# Mutating a minibinder against a pentapeptide repeat protein

The target was a pentapeptide repeat-containing protein from Pseudonocardiaceae, possibly a single domain of it. Its site lay on the loops and short strands of the N-terminal half, mixing hydrophobic and charged side chains.

Target sequence: MQGANLTGADLRGADLSGARMACIDLHGQILSAPYTRCTDLRNANLTDVNLTNADLRGADLRGVRYEGAIVTGAVTDPTTQGKWW

Starting binder, 94 residues: SSFDAEKVLRDMRDFVDEIIEEIGDPEIARDLRRRIDSIVSRVRSTISSTTSSTTTTSSSSNAAAATALAKGMSEALDIIEEAVKKAAKKKSSS

Predicted complex (target, then binder):
């Protein structure tokens, strides 16, 4: 279960500029194993979404609709999945 | 559209419940739950005000509701991470 589970969400035209959508990383001192939860946007509709300067490190973008989305300055890393730019 | 902000907010609260069980510190857990409930309430209120106010609404009011939800979720994640770090630090410092 993910607190940031946005799979299939309709976010058309949303202003997500500067949004923090990177992973939560719950390291080992209170858990017996590492616990990481990343923003899940699989199959979401991001048509015309503004992601200017958003933090997308570790985010899952597989299957998104991205026509007209703005990704200027968006931050990703090698663990970001489904990056289309 | 089948977008359901209440489902997303409910999923966030379920996630918080799971984290609270992992944290184990009742004071930190109570503070975390209270802060998340405050964010959920604010997001719900913002969505309600953006969807109820106009007689002729284009898709821009849906965009405003989606924006409020996404930004609220980002704030909630920051609070969750801070609470987990606080709990971990408290255990290691004594």
């Amino acid at each position: 279960m993910q607190g940031a589970n946005l799979t299939g969400a309709d976010l058309r035209g949303a202003d997500l500029s500067g949004a923090r959508m990177a992973c939560i990383d719950l390291h080992g001192q209170i858990l017996s194993a590492p616990y990481t939860r990343c923003t899940d946007l699989r199959n979401a509709n991001l048509t015309d979404v503004n992601l200017t300067n958003a933090d997308l490190r570790g985010a899952d973008l597989r299957g998104v609709r991205y026509e007209g989305a703005i990704v200027t300055g968006a931050v990703t890393d090698p663990t970001t999945q489904g990056k289309w730019w | 559209s089948s977008f359901d902000a209440e489902k997303v907010l409910r999923d966030m609260r379920d996630f918080v419940d799971e984290i609270i069980e992992e944290i184990g510190d009742p004071e930190i857990a109570r503070d975390l739950r209270r802060r998340i409930d405050s964010i959920v309430s604010r997001v719900r209120s913002t969505i309600s005000s953006t969807t109820s106010s106009t007689t002729t609404t284009s898709s821009s009011s849906n965009a405003a509701a989606a924006t409020a939800l996404a930004k609220g979720m980002s704030e909630a994640l920051d609070i969750i991470e801070e609470a987990v770090k606080k709990a971990a630090k408290k255990k290691s410092s004594s």

The binder met this site mainly through helices 1 and 3. Its Phe15 lay against target Ile24 and Tyr35, while its Asp78 and Glu81 formed salt bridges with target Arg20. All structures and outcomes here are model predictions, untested by experiment. Each mutant was made from the running best and compared with it, and every mutation was in the binder.

## Leu69 to Phe

With Leu69 changed to Phe, predicted binding stayed about level. The helix 3 leucine had no stable partner, whereas the ring reached target Leu6. Binder Phe3 meanwhile lost target Leu11, so one hydrophobic contact may have offset another. The starting design was retained.

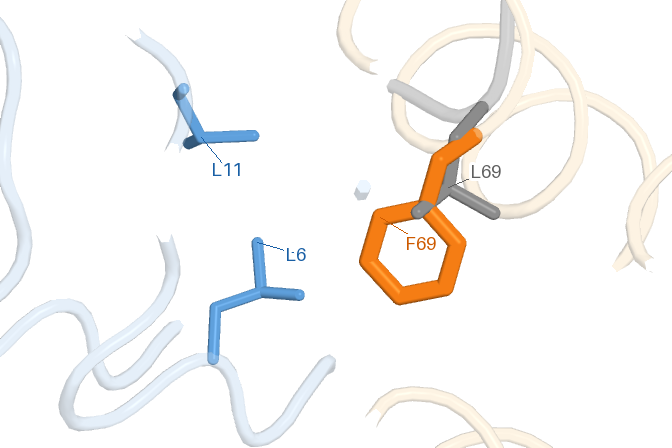
Leu69 to Phe beside target Leu6 and Leu11, with the old side chain gray, the new one orange and target residues blue. These views use one predicted model apiece and draw its polar contacts as dashes; the text goes by what most predictions agree on, which may be fewer bonds.

## Met12 to Trp, Glu22 to Asp and Glu81 to Pro

The mutant combining Met12 to Trp, Glu22 to Asp and Glu81 to Pro was expected to bind more tightly, and became the running best. In helix 1, Trp12 hydrogen-bonded to the backbone of target Gln2, where methionine had made no lasting contact. Glu22 had rested on target Leu31. The shorter Asp22 kept that contact and added hydrogen bonds to target Tyr35 and to the side chain and backbone of Ser32, both residues offering hydroxyls suited to a carboxylate. In helix 3, Pro81 exchanged the Arg20 salt bridge for nonpolar contact with target Leu26. No mutation could be credited individually.

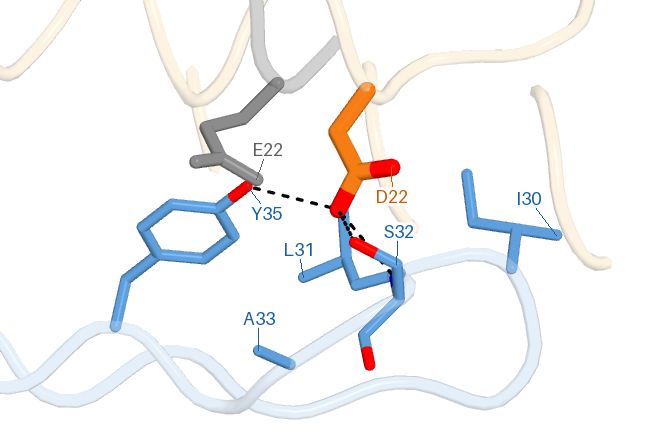
Glu22 to Asp with target Ile30, Leu31, Ser32, Ala33 and Tyr35.

## Thr55 to Ser

Thr55 to Ser was classed as preserving predicted affinity, and was not kept. Neither side chain at this loop position engaged the target. Binder Leu69 lost a contact with target Met1, at no evident cost.

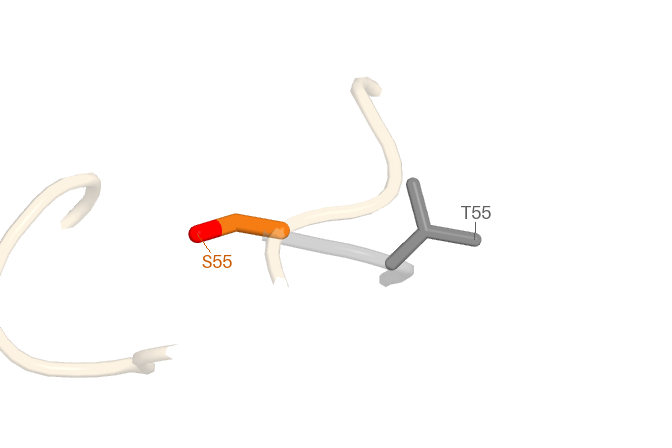
Thr55 to Ser, with no target residue close enough to draw.

## Leu69 to Phe on the Trp12 background

When Leu69 was changed to Phe on this background, computed binding hardly moved. Both side chains lay against target Met1, suggesting that either hydrophobic group would serve. Elsewhere, binder Leu77 shifted from target Ile24 to Arg20, Met73 left target Met1, and Ser74 lost a hydrogen bond to Arg20. The running best stood.

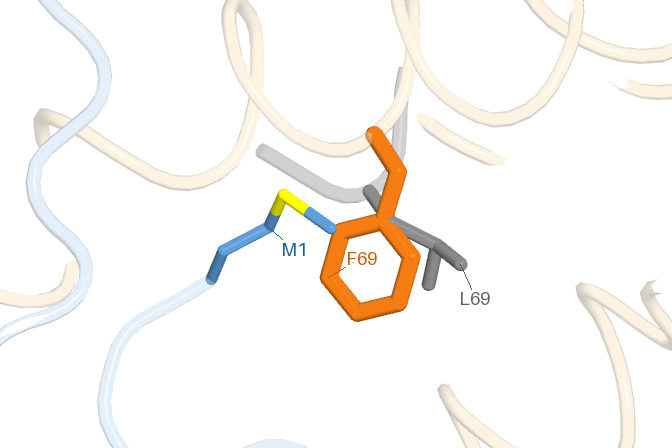
Leu69 to Phe beside target Met1.

## Asp11 to Asn, Thr67 to Ala and Val84 to Ile

The mutant with Asp11 to Asn, Thr67 to Ala and Val84 to Ile was expected to bind about as well as the running best, which it did not replace. In helix 1, the salt bridge from Asp11 to target Arg37 became a neutral hydrogen bond. In helix 3, Ala67 lacked the hydroxyl to bond to the backbone of target Asp15. Ile84 kept target Ile30 but traded Leu31 for Leu26, which binder Ile80 also reached. New packing may have balanced the polar losses.

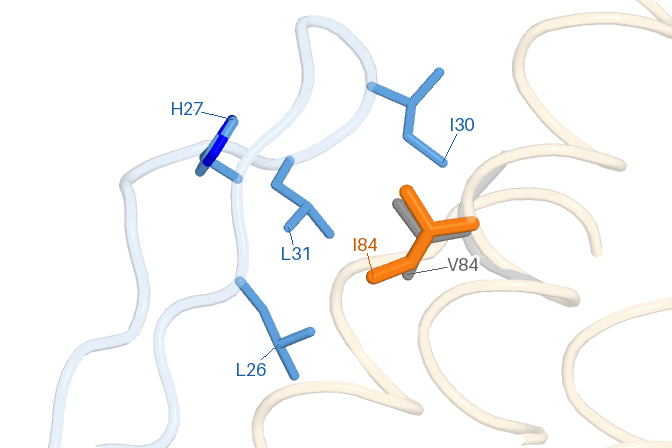
Val84 to Ile among target Leu26, His27, Ile30 and Leu31.

## Thr54 to Ser

Thr54 to Ser was neutral for predicted affinity and was set aside. It removed a methyl group from a loop residue that had no steady target contact before or after.

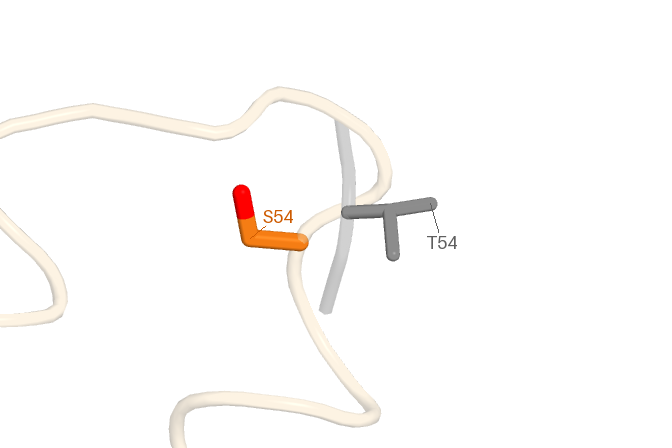
Thr54 to Ser, with the old binder laid onto the new pose and no target residue near enough to draw.

## Thr54 to Ser and Ser92 to Lys

Pairing Thr54 to Ser with Ser92 to Lys left modelled binding essentially unchanged. Neither position held on to the target in either form, so the charge added at the end of helix 3 apparently found no partner. Neither mutation was kept.

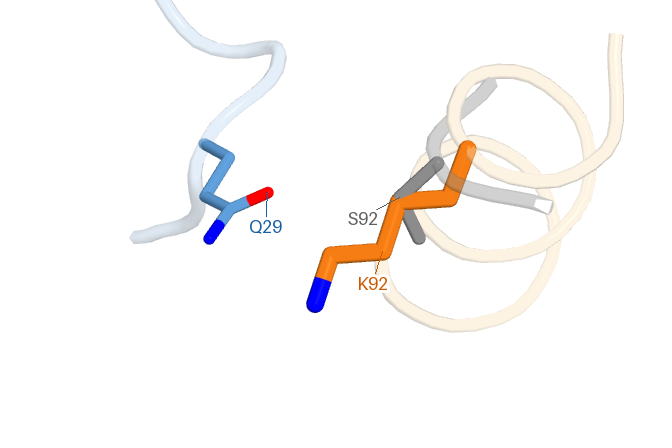
Ser92 to Lys near target Gln29.

## Ser2 to Lys, Asp22 to Glu, Asn62 to Asp and Ser74 to Ala

The mutant carrying Ser2 to Lys, Asp22 to Glu, Asn62 to Asp and Ser74 to Ala was expected to bind less tightly, and was discarded. Asn62, in helix 3, had hydrogen-bonded to the backbone of target Asp10; Asp62 instead set a negative charge near that acid, probably causing repulsion. Glu22 still bonded to target Ser32 but no longer to Tyr35. Ala74 retained only the backbone hydrogen bond to target Arg20, and Lys2 lost serine's glancing contact with target residues 8 to 10. The cost could not be apportioned.

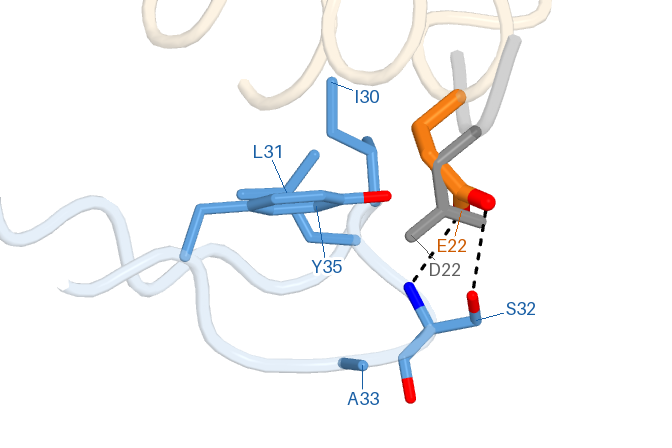
Asp22 to Glu with target Ile30, Leu31, Ser32, Ala33 and Tyr35.

## Val8 to Thr, Asp14 to Gly, Leu77 to Thr and Pro81 to Glu

Together, Val8 to Thr, Asp14 to Gly, Leu77 to Thr and Pro81 to Glu were rated as preserving predicted affinity, and were not adopted. In helix 1, Thr8 swapped packing against target Leu6 for a hydrogen bond to the Asn5 backbone, while position 14 remained uninvolved. In helix 3, Thr77 lost target Gln2 and Ile24, and Glu81 only grazed Leu26. Gains elsewhere, including a bond from binder Lys71 to the backbone of target Asp15, may have compensated.

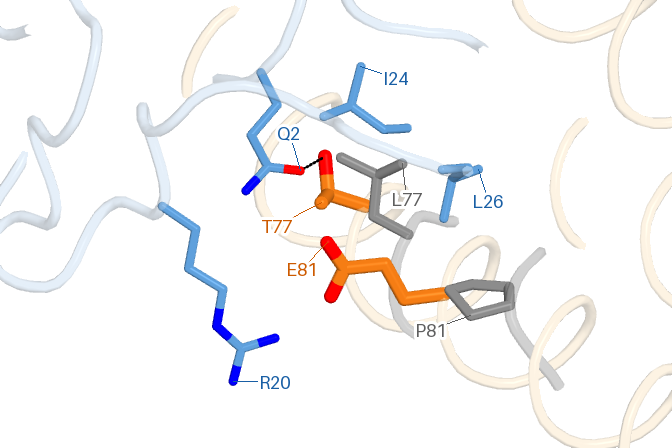
Leu77 to Thr and Pro81 to Glu with target Gln2, Arg20, Ile24 and Leu26.

## Thr51 to Ile, Thr56 to Ser, Leu69 to Phe and Leu77 to Ala

With Thr51 to Ile, Thr56 to Ser, Leu69 to Phe and Leu77 to Ala, predicted binding rose, giving a new running best. Positions 51, in helix 2, and 56, in the loop, stayed off the target. Phe69 added target Ala4 to its Met1 contact, and Ala77 kept target Gln2 while exchanging Ile24 for Arg20. Binder Asn62 gained a hydrogen bond to target Asp10 and Ala63 settled against Gly13, although Ser74 lost a bond to Arg20. Since Phe69 alone had been neutral, the benefit presumably required its companions, perhaps through a reseating of helix 3.

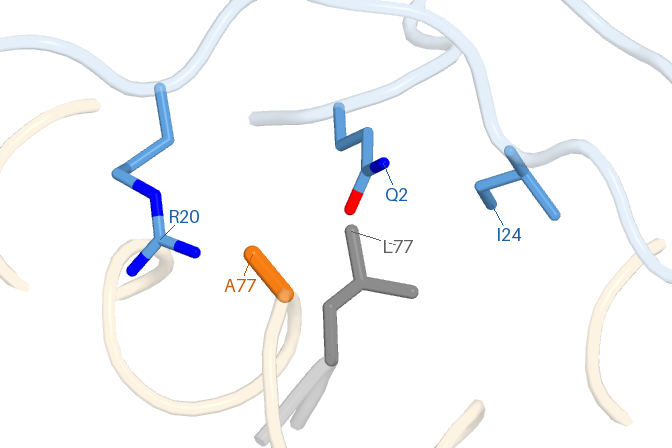
Leu77 to Ala with target Gln2, Arg20 and Ile24.

## Glu75 to Lys

The Glu75 to Lys mutant was expected to bind more tightly and was carried forward. Neither residue at this helix 3 position made a stable target contact. Binder Ala87 gained target Ile30 while Met73 lost target Met1, but these shifts did not clearly explain the improvement.

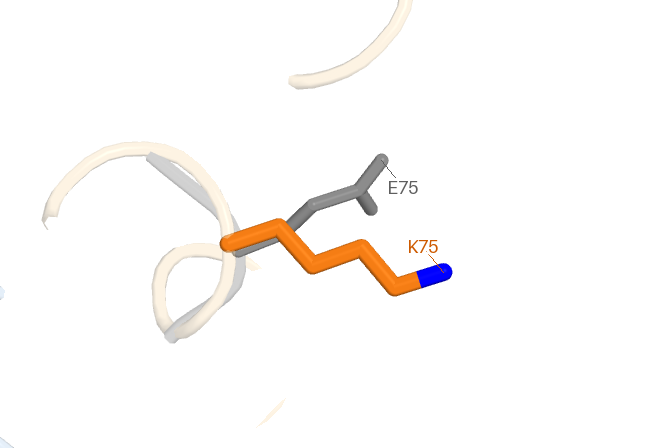
Glu75 to Lys, with no target residue within drawing range.

## Thr50 to Ile and Thr55 to Ser

Thr50 to Ile with Thr55 to Ser was classed as enhancing predicted affinity, and this mutant became the running best. Both positions lay off the interface, and binder Phe69 lost target Ala4, so contacts offered no explanation. Ser55 alone had earlier been neutral. Ile50 might have steadied helix 2, but was never tested separately.

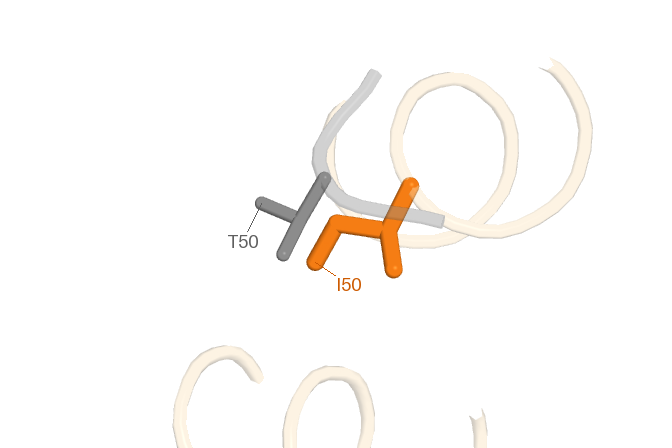
Thr50 to Ile, with no target residue close enough to show.

## Val8 to Ile, Asp11 to Asn, Phe15 to Met and Asn62 to Asp

On introducing Val8 to Ile, Asp11 to Asn, Phe15 to Met and Asn62 to Asp, predicted binding fell sharply, and the mutant was rejected. Ile8 still met target Leu6, but Asn11 gave up the Arg37 salt bridge and merely brushed target Asn5. Met15 kept target Ile24 and Arg37 and reached Gly3, yet lost Tyr35, as did binder Asp22. Asp62 again replaced a hydrogen bond with like charge beside target Asp10. Because Asn11 had been tolerated in another combination, the missing aromatic ring and the repulsion seemed likelier causes.

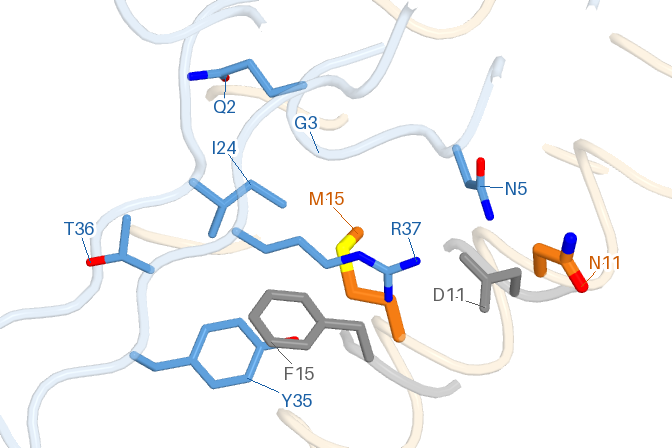
Phe15 to Met and Asp11 to Asn with target residues including Asn5, Ile24, Tyr35 and Arg37.

## Trp12 to Thr, Ala63 to Ile, Asp78 to Tyr and Ala88 to Tyr

The mutant with Trp12 to Thr, Ala63 to Ile, Asp78 to Tyr and Ala88 to Tyr was expected to bind far less tightly, and was dropped. It could not be placed reliably on the target, so its contacts were unknown. Trp12 had bonded to the backbone of target Gln2, and Asp78 had paired with Arg20. The alanines had fitted against target Gly13 and Ile30, where larger groups might have clashed.

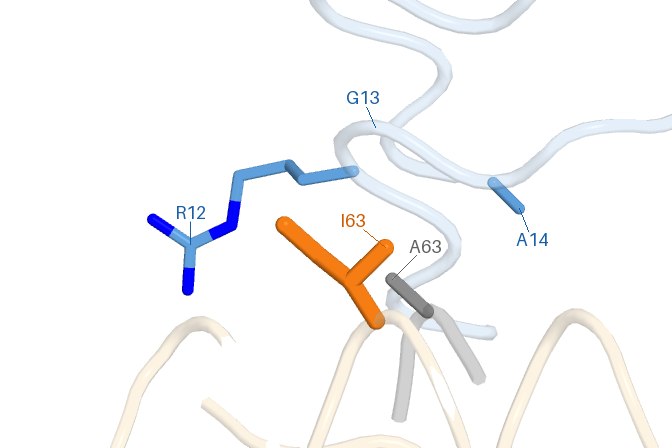
Ala63 to Ile near target Arg12, Gly13 and Ala14.

## Glu18 to Gln and Ala66 to Ser

Glu18 to Gln with Ala66 to Ser was rated as lowering predicted affinity, and was not retained. Position 18, in helix 1, skimmed target Tyr35 in both forms. Ser66, in helix 3, kept alanine's faint contacts with target Leu11, Ala14 and Leu16 and also approached Asp10. A hydroxyl may have suited those nonpolar neighbours poorly, though such small contact changes left the cause uncertain.

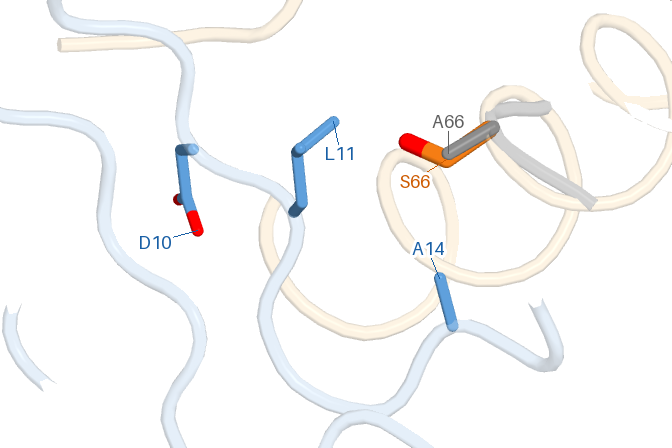
Ala66 to Ser beside target Asp10, Leu11 and Ala14.

## Thr54 to Ser on the Ile50 background

With Thr54 changed to Ser on this background, computed binding again held steady. The loop residue remained off the interface, and binder Phe69 regained target Ala4 without evident benefit. The running best was unchanged.

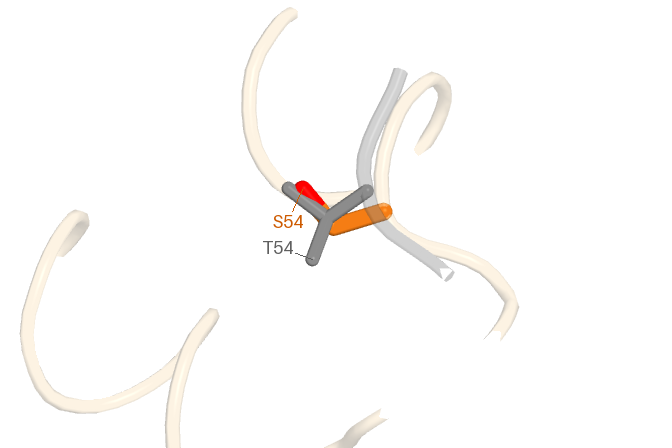
Thr54 to Ser, with no target residue near enough to appear.

## Asp11 to Glu, Phe15 to Leu, Ile23 to Leu and Asp78 to Lys

The mutant combining Asp11 to Glu, Phe15 to Leu, Ile23 to Leu and Asp78 to Lys was expected to bind much less tightly, and was rejected. Glu11 hydrogen-bonded to target Asn5 instead of pairing with Arg37, and Lys78, its charge reversed, lost target Arg20. Leu15 kept the phenylalanine's partners and added target Gly3, while Leu23, in a loop, sat more firmly against target Ile30. The extra packing apparently could not offset the lost salt bridges, although the missing ring may also have mattered.

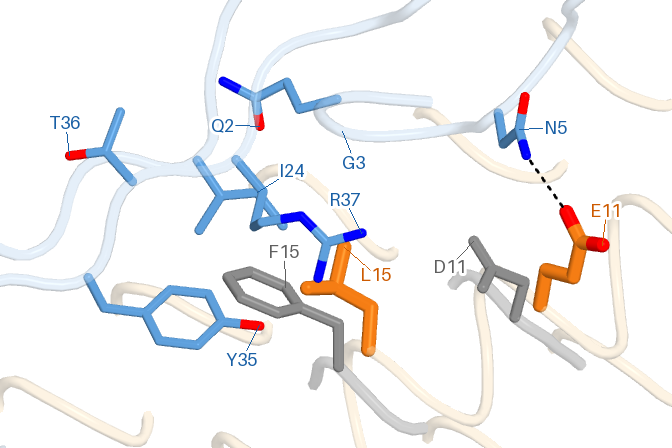
Phe15 to Leu and Asp11 to Glu with target residues including Asn5, Ile24, Tyr35 and Arg37.

## What the target asks of a binder

The best design overall was the one completed by Thr50 to Ile and Thr55 to Ser. It also carried Trp12, Asp22, Ile51, Ser56, Phe69, Lys75, Ala77 and Pro81. Its predicted binding was far better than that of the start, and its interface was modelled with confidence.

Final sequence: SSFDAEKVLRDWRDFVDEIIEDIGDPEIARDLRRRIDSIVSRVRSTISSIISSTSSTSSSSNAAAATAFAKGMSKAADIIPEAVKKAAKKKSSS

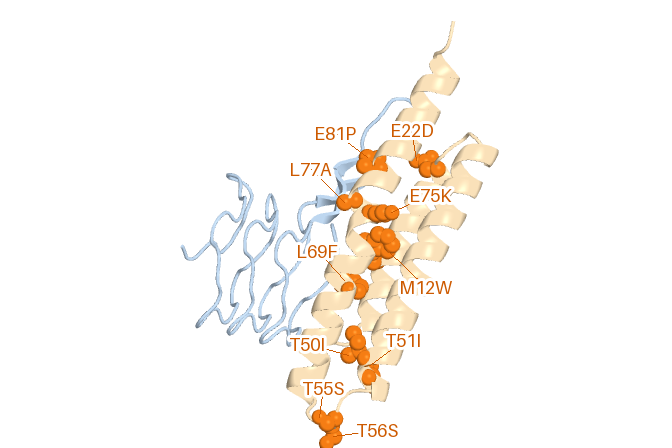
The final complex, with the target pale blue, the binder pale orange and side chains differing from the start as orange spheres.

On helix 1, the predictions favored aromatic Phe15 against target Ile24, Tyr35 and Arg37, a short acid at position 22 for target Ser32 and Tyr35, and Trp12 as a donor to the Gln2 backbone. Asp11 paired with target Arg37, although asparagine was once tolerated there.

On helix 3, they favored Asp78 opposite target Arg20, neutral Asn62 beside target Asp10, and small residues at 63 and 66. Binder Thr67 and Lys71 engaged target Asp15. Nonpolar Pro81, Val84, Ala87 and Ala88 covered the patch formed by target Leu26, Ile30 and Leu31, while positions 69 and 77 accepted varied side chains.

The predictions argued against an acid at 62, loss of the ring at 15 or the acid at 78, and added bulk at 63 and 88. Each warning came from combined mutations, so it marks a likely liability rather than an isolated cause.